The site on this target, a tRNA binding domain containing protein from Parabasalia, mixes charged and polar groups with scattered nonpolar side chains. A binder must cover the nonpolar surface while compensating the polar groups for the water it displaces. The binder here is a 63-residue minibinder. All structures and outcomes below are predictions from a structural model, plausible but untested by experiment.

Target sequence: MAASQPDPATFIDCRVGKIVSCKSIEGSSKLYSLEVDMGNDEVKHVVSAAKKFYSIDDLVDKLVCVFANCQPGELFDEISEGILLGCATDDNHVELLEPPMDDQPGDRIYFGSFTDADNEVEEVDPRNKHWNKMLPELRVNRNGEATYKGENIYTDYGNVVAPNLTDCPFH

Starting binder sequence: QDPPAVLVDTETFYDDGFDVIRNRYRWEDPDTDLYTYYYNEYIITTKKGKTYTFYETFYERKQ

Here is the predicted structure of the unmutated complex.
Amino acid sequence: MAASQPDPATFIDCRVGKIVSCKSIEGSSKLYSLEVDMGNDEVKHVVSAAKKFYSIDDLVDKLVCVFANCQPGELFDEISEGILLGCATDDNHVELLEPPMDDQPGDRIYFGSFTDADNEVEEVDPRNKHWNKMLPELRVNRNGEATYKGENIYTDYGNVVAPNLTDCPFH
Amino acid sequence: QDPPAVLVDTETFYDDGFDVIRNRYRWEDPDTDLYTYYYNEYIITTKKGKTYTFYETFYERKQ
Repeated sequence: MAASQPDPATFIDCRVGKIVSCKSIEGSSKLYSLEVDMGNDEVKHVVSAAKKFYSIDDLVDKLVCVFANCQPGELFDEISEGILLGCATDDNHVELLEPPMDDQPGDRIYFGSFTDADNEVEEVDPRNKHWNKMLPELRVNRNGEATYKGENIYTDYGNVVAPNLTDCPFH
Repeated sequence: QDPPAVLVDTETFYDDGFDVIRNRYRWEDPDTDLYTYYYNEYIITTKKGKTYTFYETFYERKQ
């Protein structure tokens, strides 16, 4: 008779985005200020600690996976309205996860069978609590494919992958 | 429905040119005993005295 709770993934809005602007944040050795095209004339401002691993030229025009209903933050007079999905084997080997190359900004990313495909998520995930519940079950498998609870993370165009890393957690 | 998060640690340090206060909160999911969940609240003060707040989440597997 216990009521089932929906999987935390039902509360997460994750989308393909395209980085259209990348600049260093003055005074930071770690942070970029990004503008990410989310489709439908929406641009999200994202602050990302990708500077150690990616040059500006690596990032401009790159397709990325965006946790879009994250708890917003403010850093250096910048509002961060999304989190880029990534993976790491350790603090020195970090990669951004990549959607299929045929995706367009705004394309929905599904966490296996756990995403409610019939419903759009519009609410912020307060303090990223649902995301935090997912983190232990988010990883890149031996084939370099992003998974949640062992099921592929995907778009209508195919699987989300790490470019080089395998067998590691999300970061 | 979620249990309240409990402050378990406060640390102050200097990093990347900023004064940082890190407040670490712990919470438990009543539906599982596999993990303890955390979030860090970073309060970052620039040289000009302006403050910002940033959040980071993580977890630990229970033994």

In the starting design, binder Trp27, Tyr35, Tyr37 and Tyr59 lie against a helical stretch of the target between Lys129 and Pro136. Binder Asp2 forms salt bridges with target Lys129 and Lys133, while binder Asp15 and Asp16 meet the target loop from Ser28 to Lys30. Each trial is built on and compared with the best design so far, called the reference.

## Trial 1

D2E/Y38H/F58H ranks far lower than the starting design. The model cannot place this variant reliably on the target. In the reference, binder Asp2 pairs with target Lys129 and Lys133, the backbone of binder Tyr38 hydrogen-bonds to target Asn132, and binder Phe58 only grazes the target. The substitutions lengthen an acid and make two rings more polar, but their effects cannot be separated.

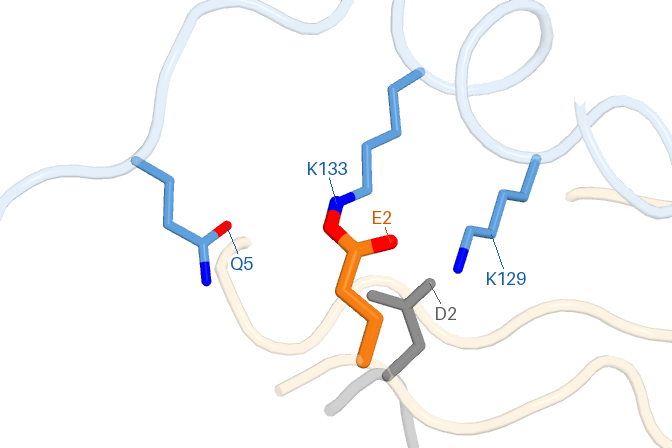
D2E near target Gln5, Lys129 and Lys133, with the old side chain in gray, the new one in orange and target residues in blue. The close-ups each come from a single predicted structure, whose polar contacts are dashed; a bond that most other predictions lack is treated as absent in the text.

## Trial 2

Y59M is predicted to destabilize the complex severely. Binder Tyr59, on strand 4, rests against target Leu135 and Pro136, whereas the methionine variant has no dependable binding mode. Aromatic faces stack well on proline, and a flexible chain probably cannot supply the same broad, rigid surface.

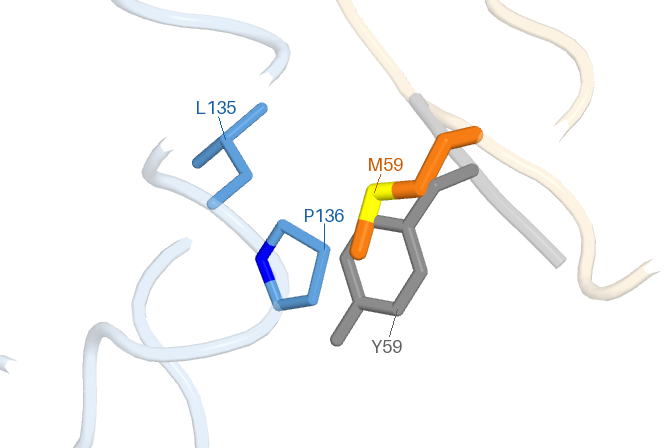
Y59M beside target Leu135 and Pro136.

## Trial 3

K50N/F54Y/T57F ranks far higher and becomes the reference. All three positions lie on binder strand 4. Lys50 lay against target Asp77, whereas Asn50 hydrogen-bonds to target Glu26. Binder Phe54 had no persistent contact, but Tyr54 packs against target Leu31 and Val47. Binder Thr57 reached only target Asn132, while Phe57 also meets target Ile83, Pro126, Arg127 and Trp131.

Elsewhere, binder Trp27 gains a hydrogen bond to target Asn132, and binder Thr53 touches target Ile79 and pairs its backbone with that of target Glu78. Greater nonpolar burial and new hydrogen bonds plausibly both contribute, although no single substitution can be credited.

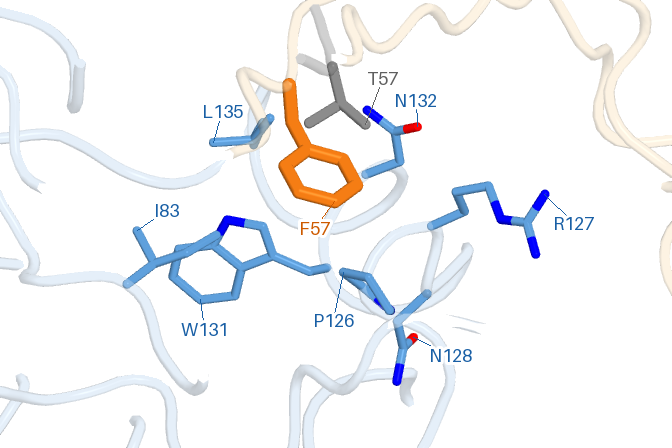
T57F among target Ile83, Pro126, Arg127, Trp131 and Asn132.

## Trial 4

With D29Q, the design ranks far lower. Binder Asp29, in a loop, forms a salt bridge with target Lys133 in the reference, and the variant cannot be positioned with confidence. Glutamine can hydrogen-bond but carries no charge, which suggests that an acid is favored beside this lysine.

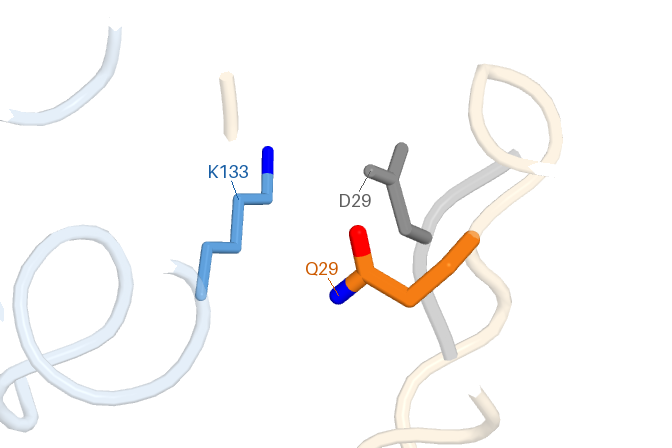
D29Q next to target Lys133.

## Trial 5

Y35L ranks lower than the reference. On binder strand 3, both Tyr35 and Leu35 contact target Pro136, so the contacts alone do not explain the drop. A branched aliphatic group may cover the proline less well than a flat ring.

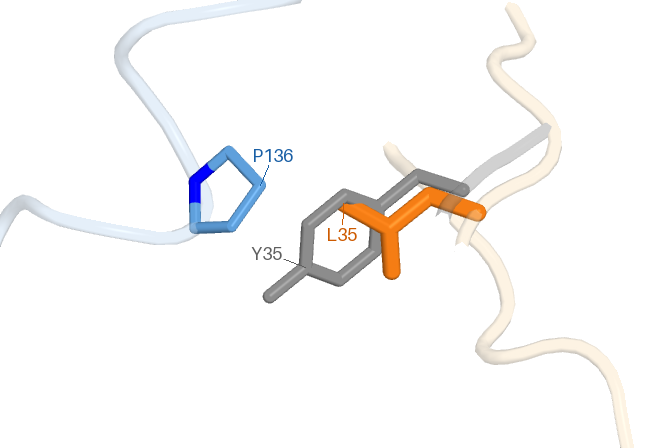
Y35L beside target Pro136.

## Trial 6

A large destabilization is predicted for Y37V. Binder Tyr37, on strand 3, spans target Asn132, Lys133 and Pro136, and the shorter valine no longer reaches Lys133. Binder Trp27 and Tyr38 lose their hydrogen bonds to target Asn132, and the backbone of binder Pro3 loses its bond to target Lys129. A new salt bridge from binder Asp31 to target Lys133 and a contact between binder Tyr55 and target Arg127 do not compensate. The ring seems to help seat its neighbors on the helix.

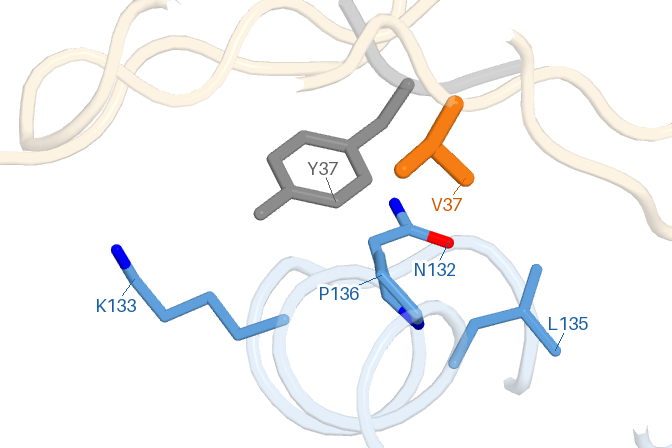
Y37V with target Asn132, Lys133, Leu135 and Pro136.

## Trial 7

The Y54T variant ranks lower. Binder Tyr54 covers target Leu31 and Val47, while threonine only brushes Val47, and binder Tyr39 also loses contact with target Arg127. Threonine suits a strand and retains a hydroxyl, but it is probably too short to fill this nonpolar patch.

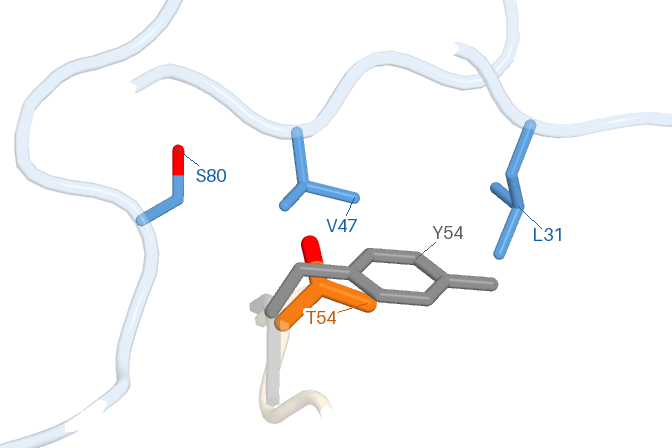
Y54T near target Leu31, Val47 and Ser80.

## Trial 8

N50D is predicted to destabilize the complex. Binder Asn50 hydrogen-bonds to target Glu26, whereas Asp50 keeps no lasting contact. Binder Thr46 also leaves Glu26, and binder Asp16 loses its hydrogen bond to target Ser28, although binder Phe18, Tyr52 and Tyr55 find new contacts. Aspartate is similar in shape to asparagine, so the likely cause is the exchange of a hydrogen-bond donor for a charge that repels the glutamate.

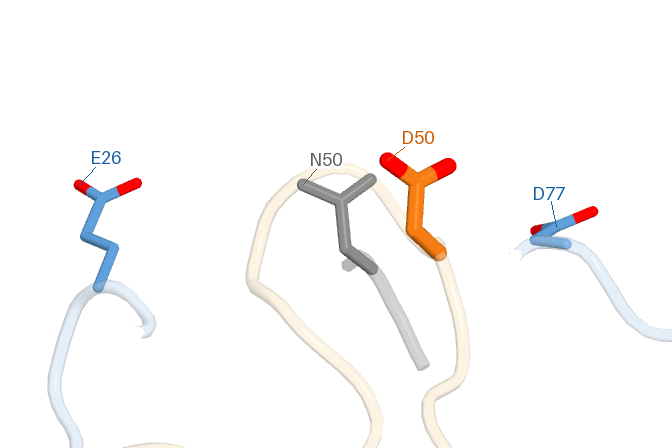
N50D with target Glu26 and Asp77.

## Trial 9

Y35F/Y39E/Y52H ranks far below the reference. No reliable arrangement of the complex emerges. In the reference, binder Tyr35 contacts target Pro136, binder Tyr39 contacts target Arg127, and binder Tyr52 contacts target Ile25 and Glu78. Glutamate might have paired with the arginine, but any such benefit is not evident, and the loss cannot be assigned to one substitution.

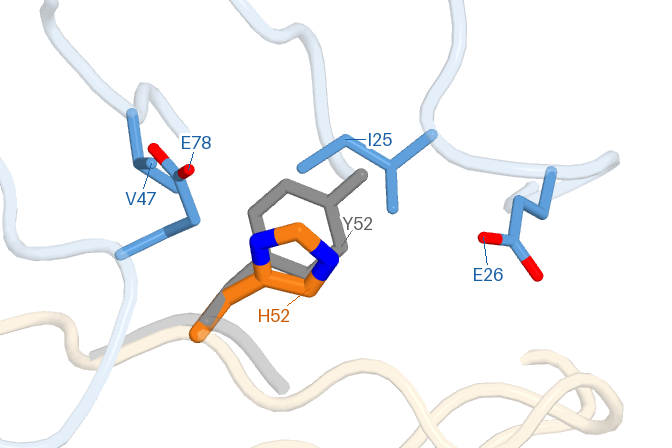
Y52H, overlaid on the reference pose, near target Ile25, Glu26, Val47 and Glu78.

## Trial 10

D16A is predicted to be strongly destabilizing. Binder Asp16, in a loop, hydrogen-bonds to target Ser28 and Ser29, including the Ser29 backbone. Alanine has no side-chain acceptor and merely grazes target Gly27. The salt bridge from binder Asp15 to target Lys30 disappears too, as do the hydrogen bond from binder Thr46 and the contact from binder Lys48 to target Glu26. The carboxylate appears to anchor the binder along this whole target loop.

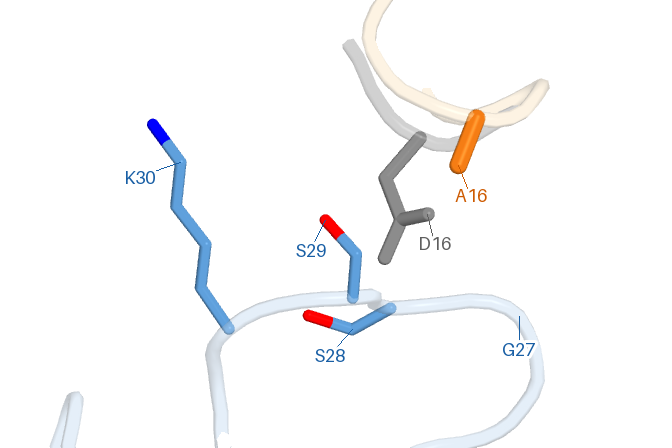
D16A beside target Gly27, Ser28, Ser29 and Lys30.

## Trial 11

Together, Y37E/T46Q/Y52F rank far lower. The variant's placement is too uncertain to assign contacts. It removes the ring of binder Tyr37 from the target helix, lengthens binder Thr46, which hydrogen-bonds to target Glu26, and strips the hydroxyl from binder Tyr52. Losing the ring is consistent with trial 6, but the other substitutions may also matter.

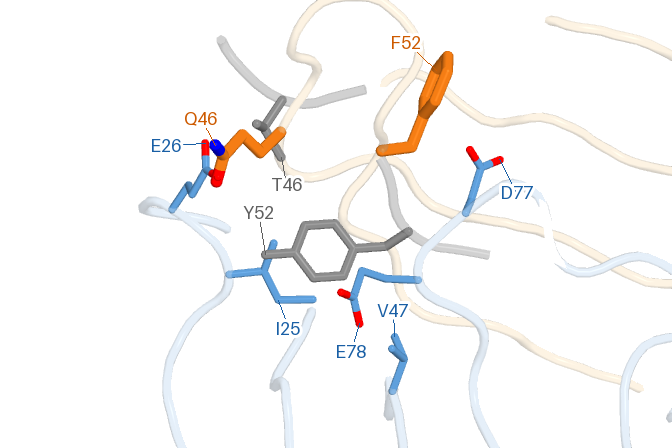
T46Q and Y52F, overlaid on the reference pose, near target Ile25, Glu26, Val47, Asp77 and Glu78.

## Trial 12

Y37R also ranks far lower. The packing of binder Tyr37 against target Asn132, Lys133 and Pro136 gives way to an ill-defined complex. Arginine could repel Lys133, but valine and, in combination, glutamate fare poorly here as well. Loss of the aromatic ring is therefore the simpler common explanation.

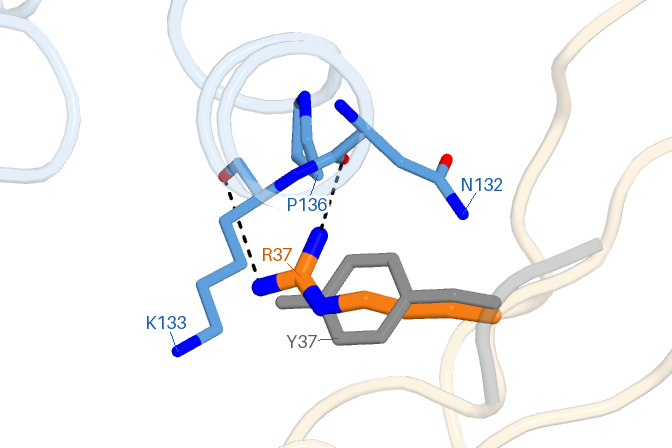
Y37R with target Asn132, Lys133 and Pro136.

## Trial 13

For Y52I, the prediction is a less stable complex. Binder Tyr52, on strand 4, lies against target Ile25 and Glu78, and isoleucine keeps Ile25 but trades Glu78 for target Val47. Binder Phe18 gains contact with target Gly27, while hydrogen bonds from binder Asp16 to target Ser28 and from binder Thr46 to target Glu26 are lost. Tyrosine, a large ring with a polar tip, may better suit this boundary between nonpolar and acidic surface.

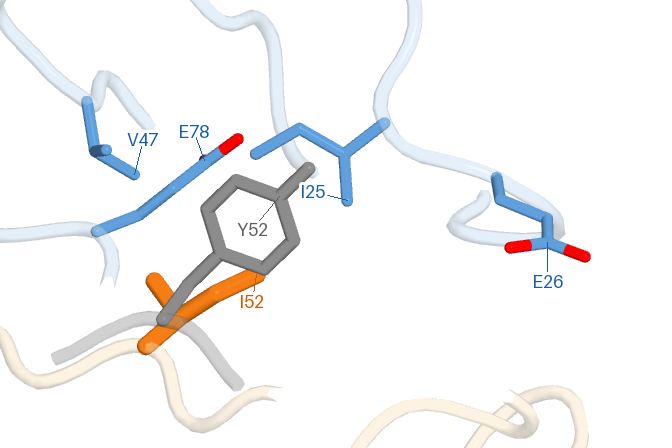
Y52I among target Ile25, Glu26, Val47 and Glu78.

## Trial 14

D2R/Y52F/Y55I ranks far lower. The model settles on no credible pose. Arginine reverses the charge of binder Asp2, which sits by target Lys129 and Lys133, isoleucine replaces the ring of binder Tyr55 at target Pro126, and binder Tyr52 loses its hydroxyl. Charge repulsion is a reasonable suspect, but this trial does not isolate it.

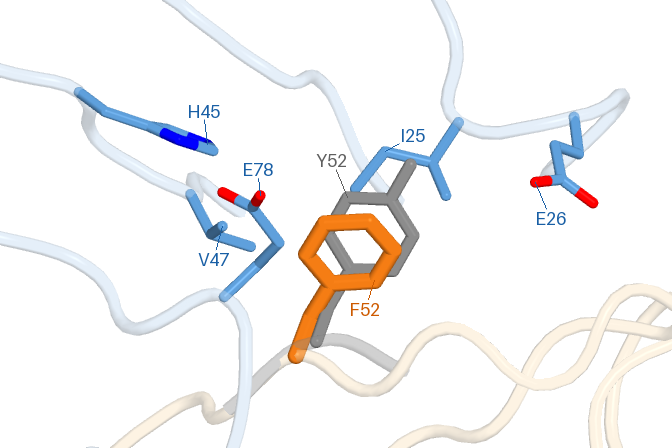
Y52F, overlaid on the reference pose, near target Ile25, Glu26, His45, Val47 and Glu78.

## Trial 15

Y38L is predicted to stabilize the complex and is carried forward. Position 38, on binder strand 3, hydrogen-bonds to target Asn132 through its backbone both before and after the substitution. The tyrosine ring is thus dispensable for that bond, but the contacts do not reveal why leucine is preferred.

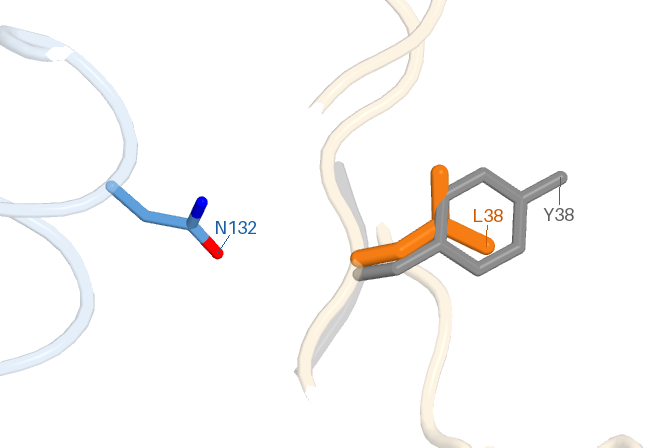
Y38L near target Asn132.

## Trial 16

E41Q/I44L/Y59A ranks far below the new reference. On binder strand 3, position 41 loses a marginal contact with target Phe76, and position 44 remains at the fringe of target Leu31. Binder Ala59 still touches target Pro136 but no longer reaches Leu135, and binder Asn50 loses its hydrogen bond to target Glu26. Reduced coverage at position 59 agrees with trial 2, though it need not be the only cause.

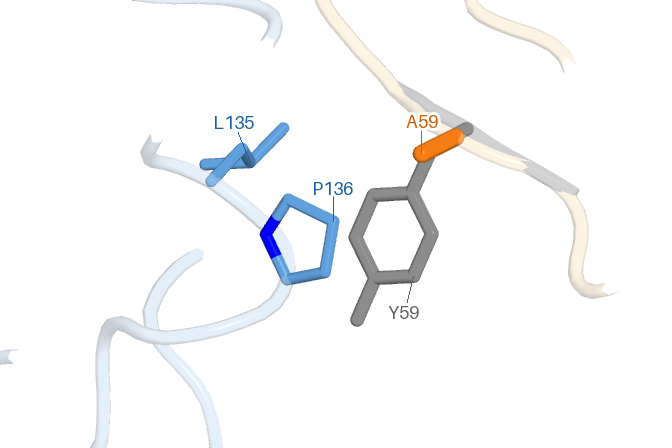
Y59A beside target Leu135 and Pro136.

## Trial 17

T53M ranks higher and becomes the reference. Like threonine, binder Met53 packs against target Phe76 and Ile79 and pairs its backbone with target Glu78 and Ser80. Nearby on strand 4, binder Thr51 gains contact with target Phe76 and backbone hydrogen bonds with target Asp77. The longer nonpolar side chain may fit this surface better and allow the backbone pairing to extend.

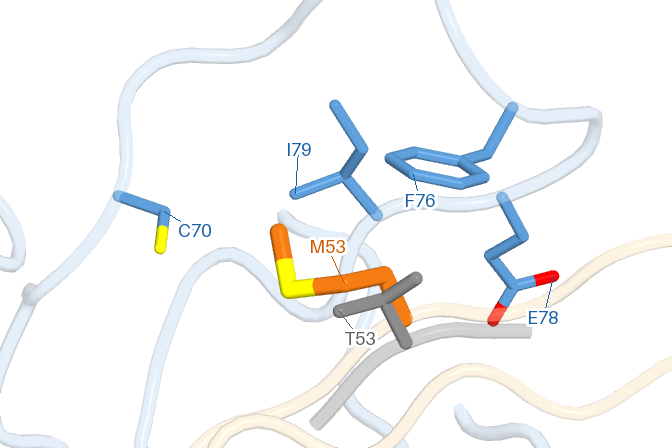
T53M among target Cys70, Phe76, Glu78 and Ile79.

## Trial 18

On its own, E41Q is predicted to destabilize the complex greatly. Binder Glu41 has no sustained target contact in the reference, and glutamine only skims target Phe76. Binder Asp2 and Asp29 gain salt bridges to target Lys129 and Lys133, respectively, but binder Phe18 leaves target Ile25, binder Thr51 leaves target Phe76, and binder Leu38 loses its backbone bond to target Asn132. The local contacts do not account for so large an effect, which may involve the binder's fold or longer-range electrostatics. This substitution may also have contributed in trial 16.

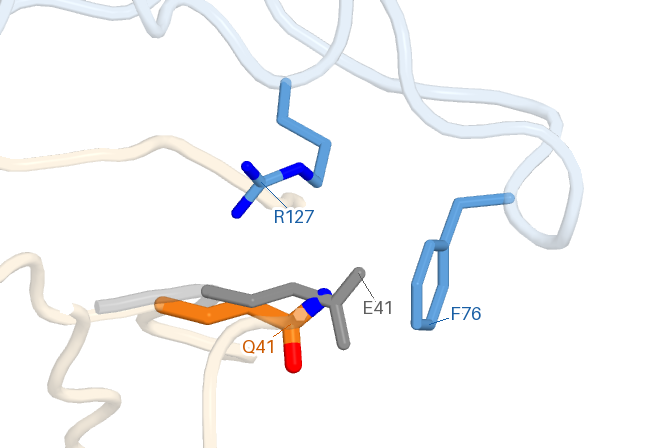
E41Q near target Phe76 and Arg127.

## Trial 19

I43M ranks far lower. Either side chain at this position on binder strand 3 contacts target Phe76. Binder Asp29, Met53 and Phe57 pick up contacts, but binder Asp2 loses its packing with target Lys129, binder Tyr55 leaves target Cys70, and the backbone bond from binder Leu38 to target Asn132 is lost. The cause is unclear, although β-branched isoleucine may hold the strand in shape better than methionine.

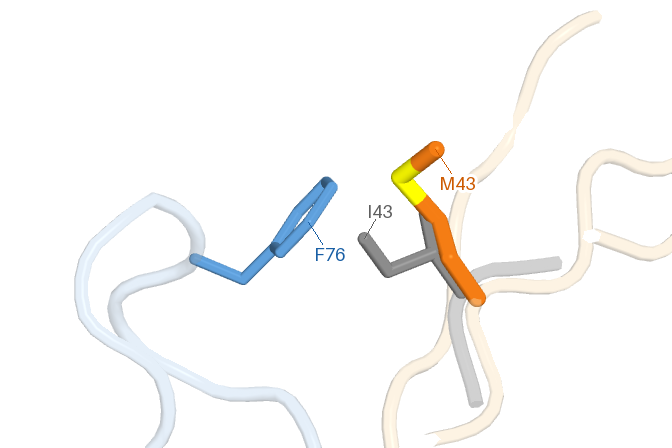
I43M beside target Phe76.

## What the target favors

The best design is that of trial 17, which carries Y38L/K50N/T53M/F54Y/T57F. It ranks far higher than the starting design, and its interface is predicted with confidence.

Final binder sequence: QDPPAVLVDTETFYDDGFDVIRNRYRWEDPDTDLYTYLYNEYIITTKKGNTYMYYEFFYERKQ

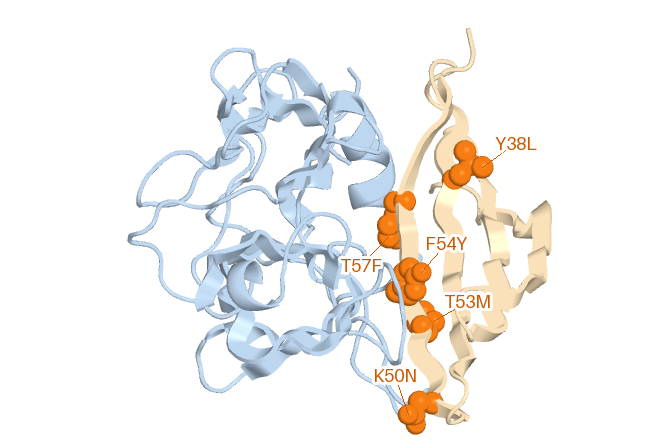
The final complex, with the target in pale blue, the binder in pale orange and the side chains that differ from the start as orange spheres.

The predictions favor aromatic coverage of the target's helical stretch, with binder Tyr37 against Asn132, Lys133 and Pro136, binder Tyr35 against Pro136, and binder Tyr59 against Leu135 and Pro136. Binder Trp27 also lies here but was never varied. Along strand 4 they favor large side chains: binder Tyr52 at target Ile25 and Glu78, binder Met53 at target Phe76 and Ile79, and binder Tyr54 at target Leu31 and Val47. Binder Phe57 packs against target Ile83 and Trp131, though its benefit was never isolated. Backbone pairing from binder positions 51 and 53 to target Asp77, Glu78 and Ser80 accompanies this packing.

At the polar positions, the model prefers an acceptor such as binder Asp16 at the target's serine loop, a neutral donor such as binder Asn50 at target Glu26, and acids near target Lys133, with better evidence for binder Asp29 than for Asp2. It also favors binder Leu38, Glu41 and Ile43, for reasons their contacts leave open. The changes it disfavors are replacing the tested contacting tyrosines with nonaromatic side chains, neutralizing binder Asp16, Asp29 or Glu41, and placing a negative charge against target Glu26.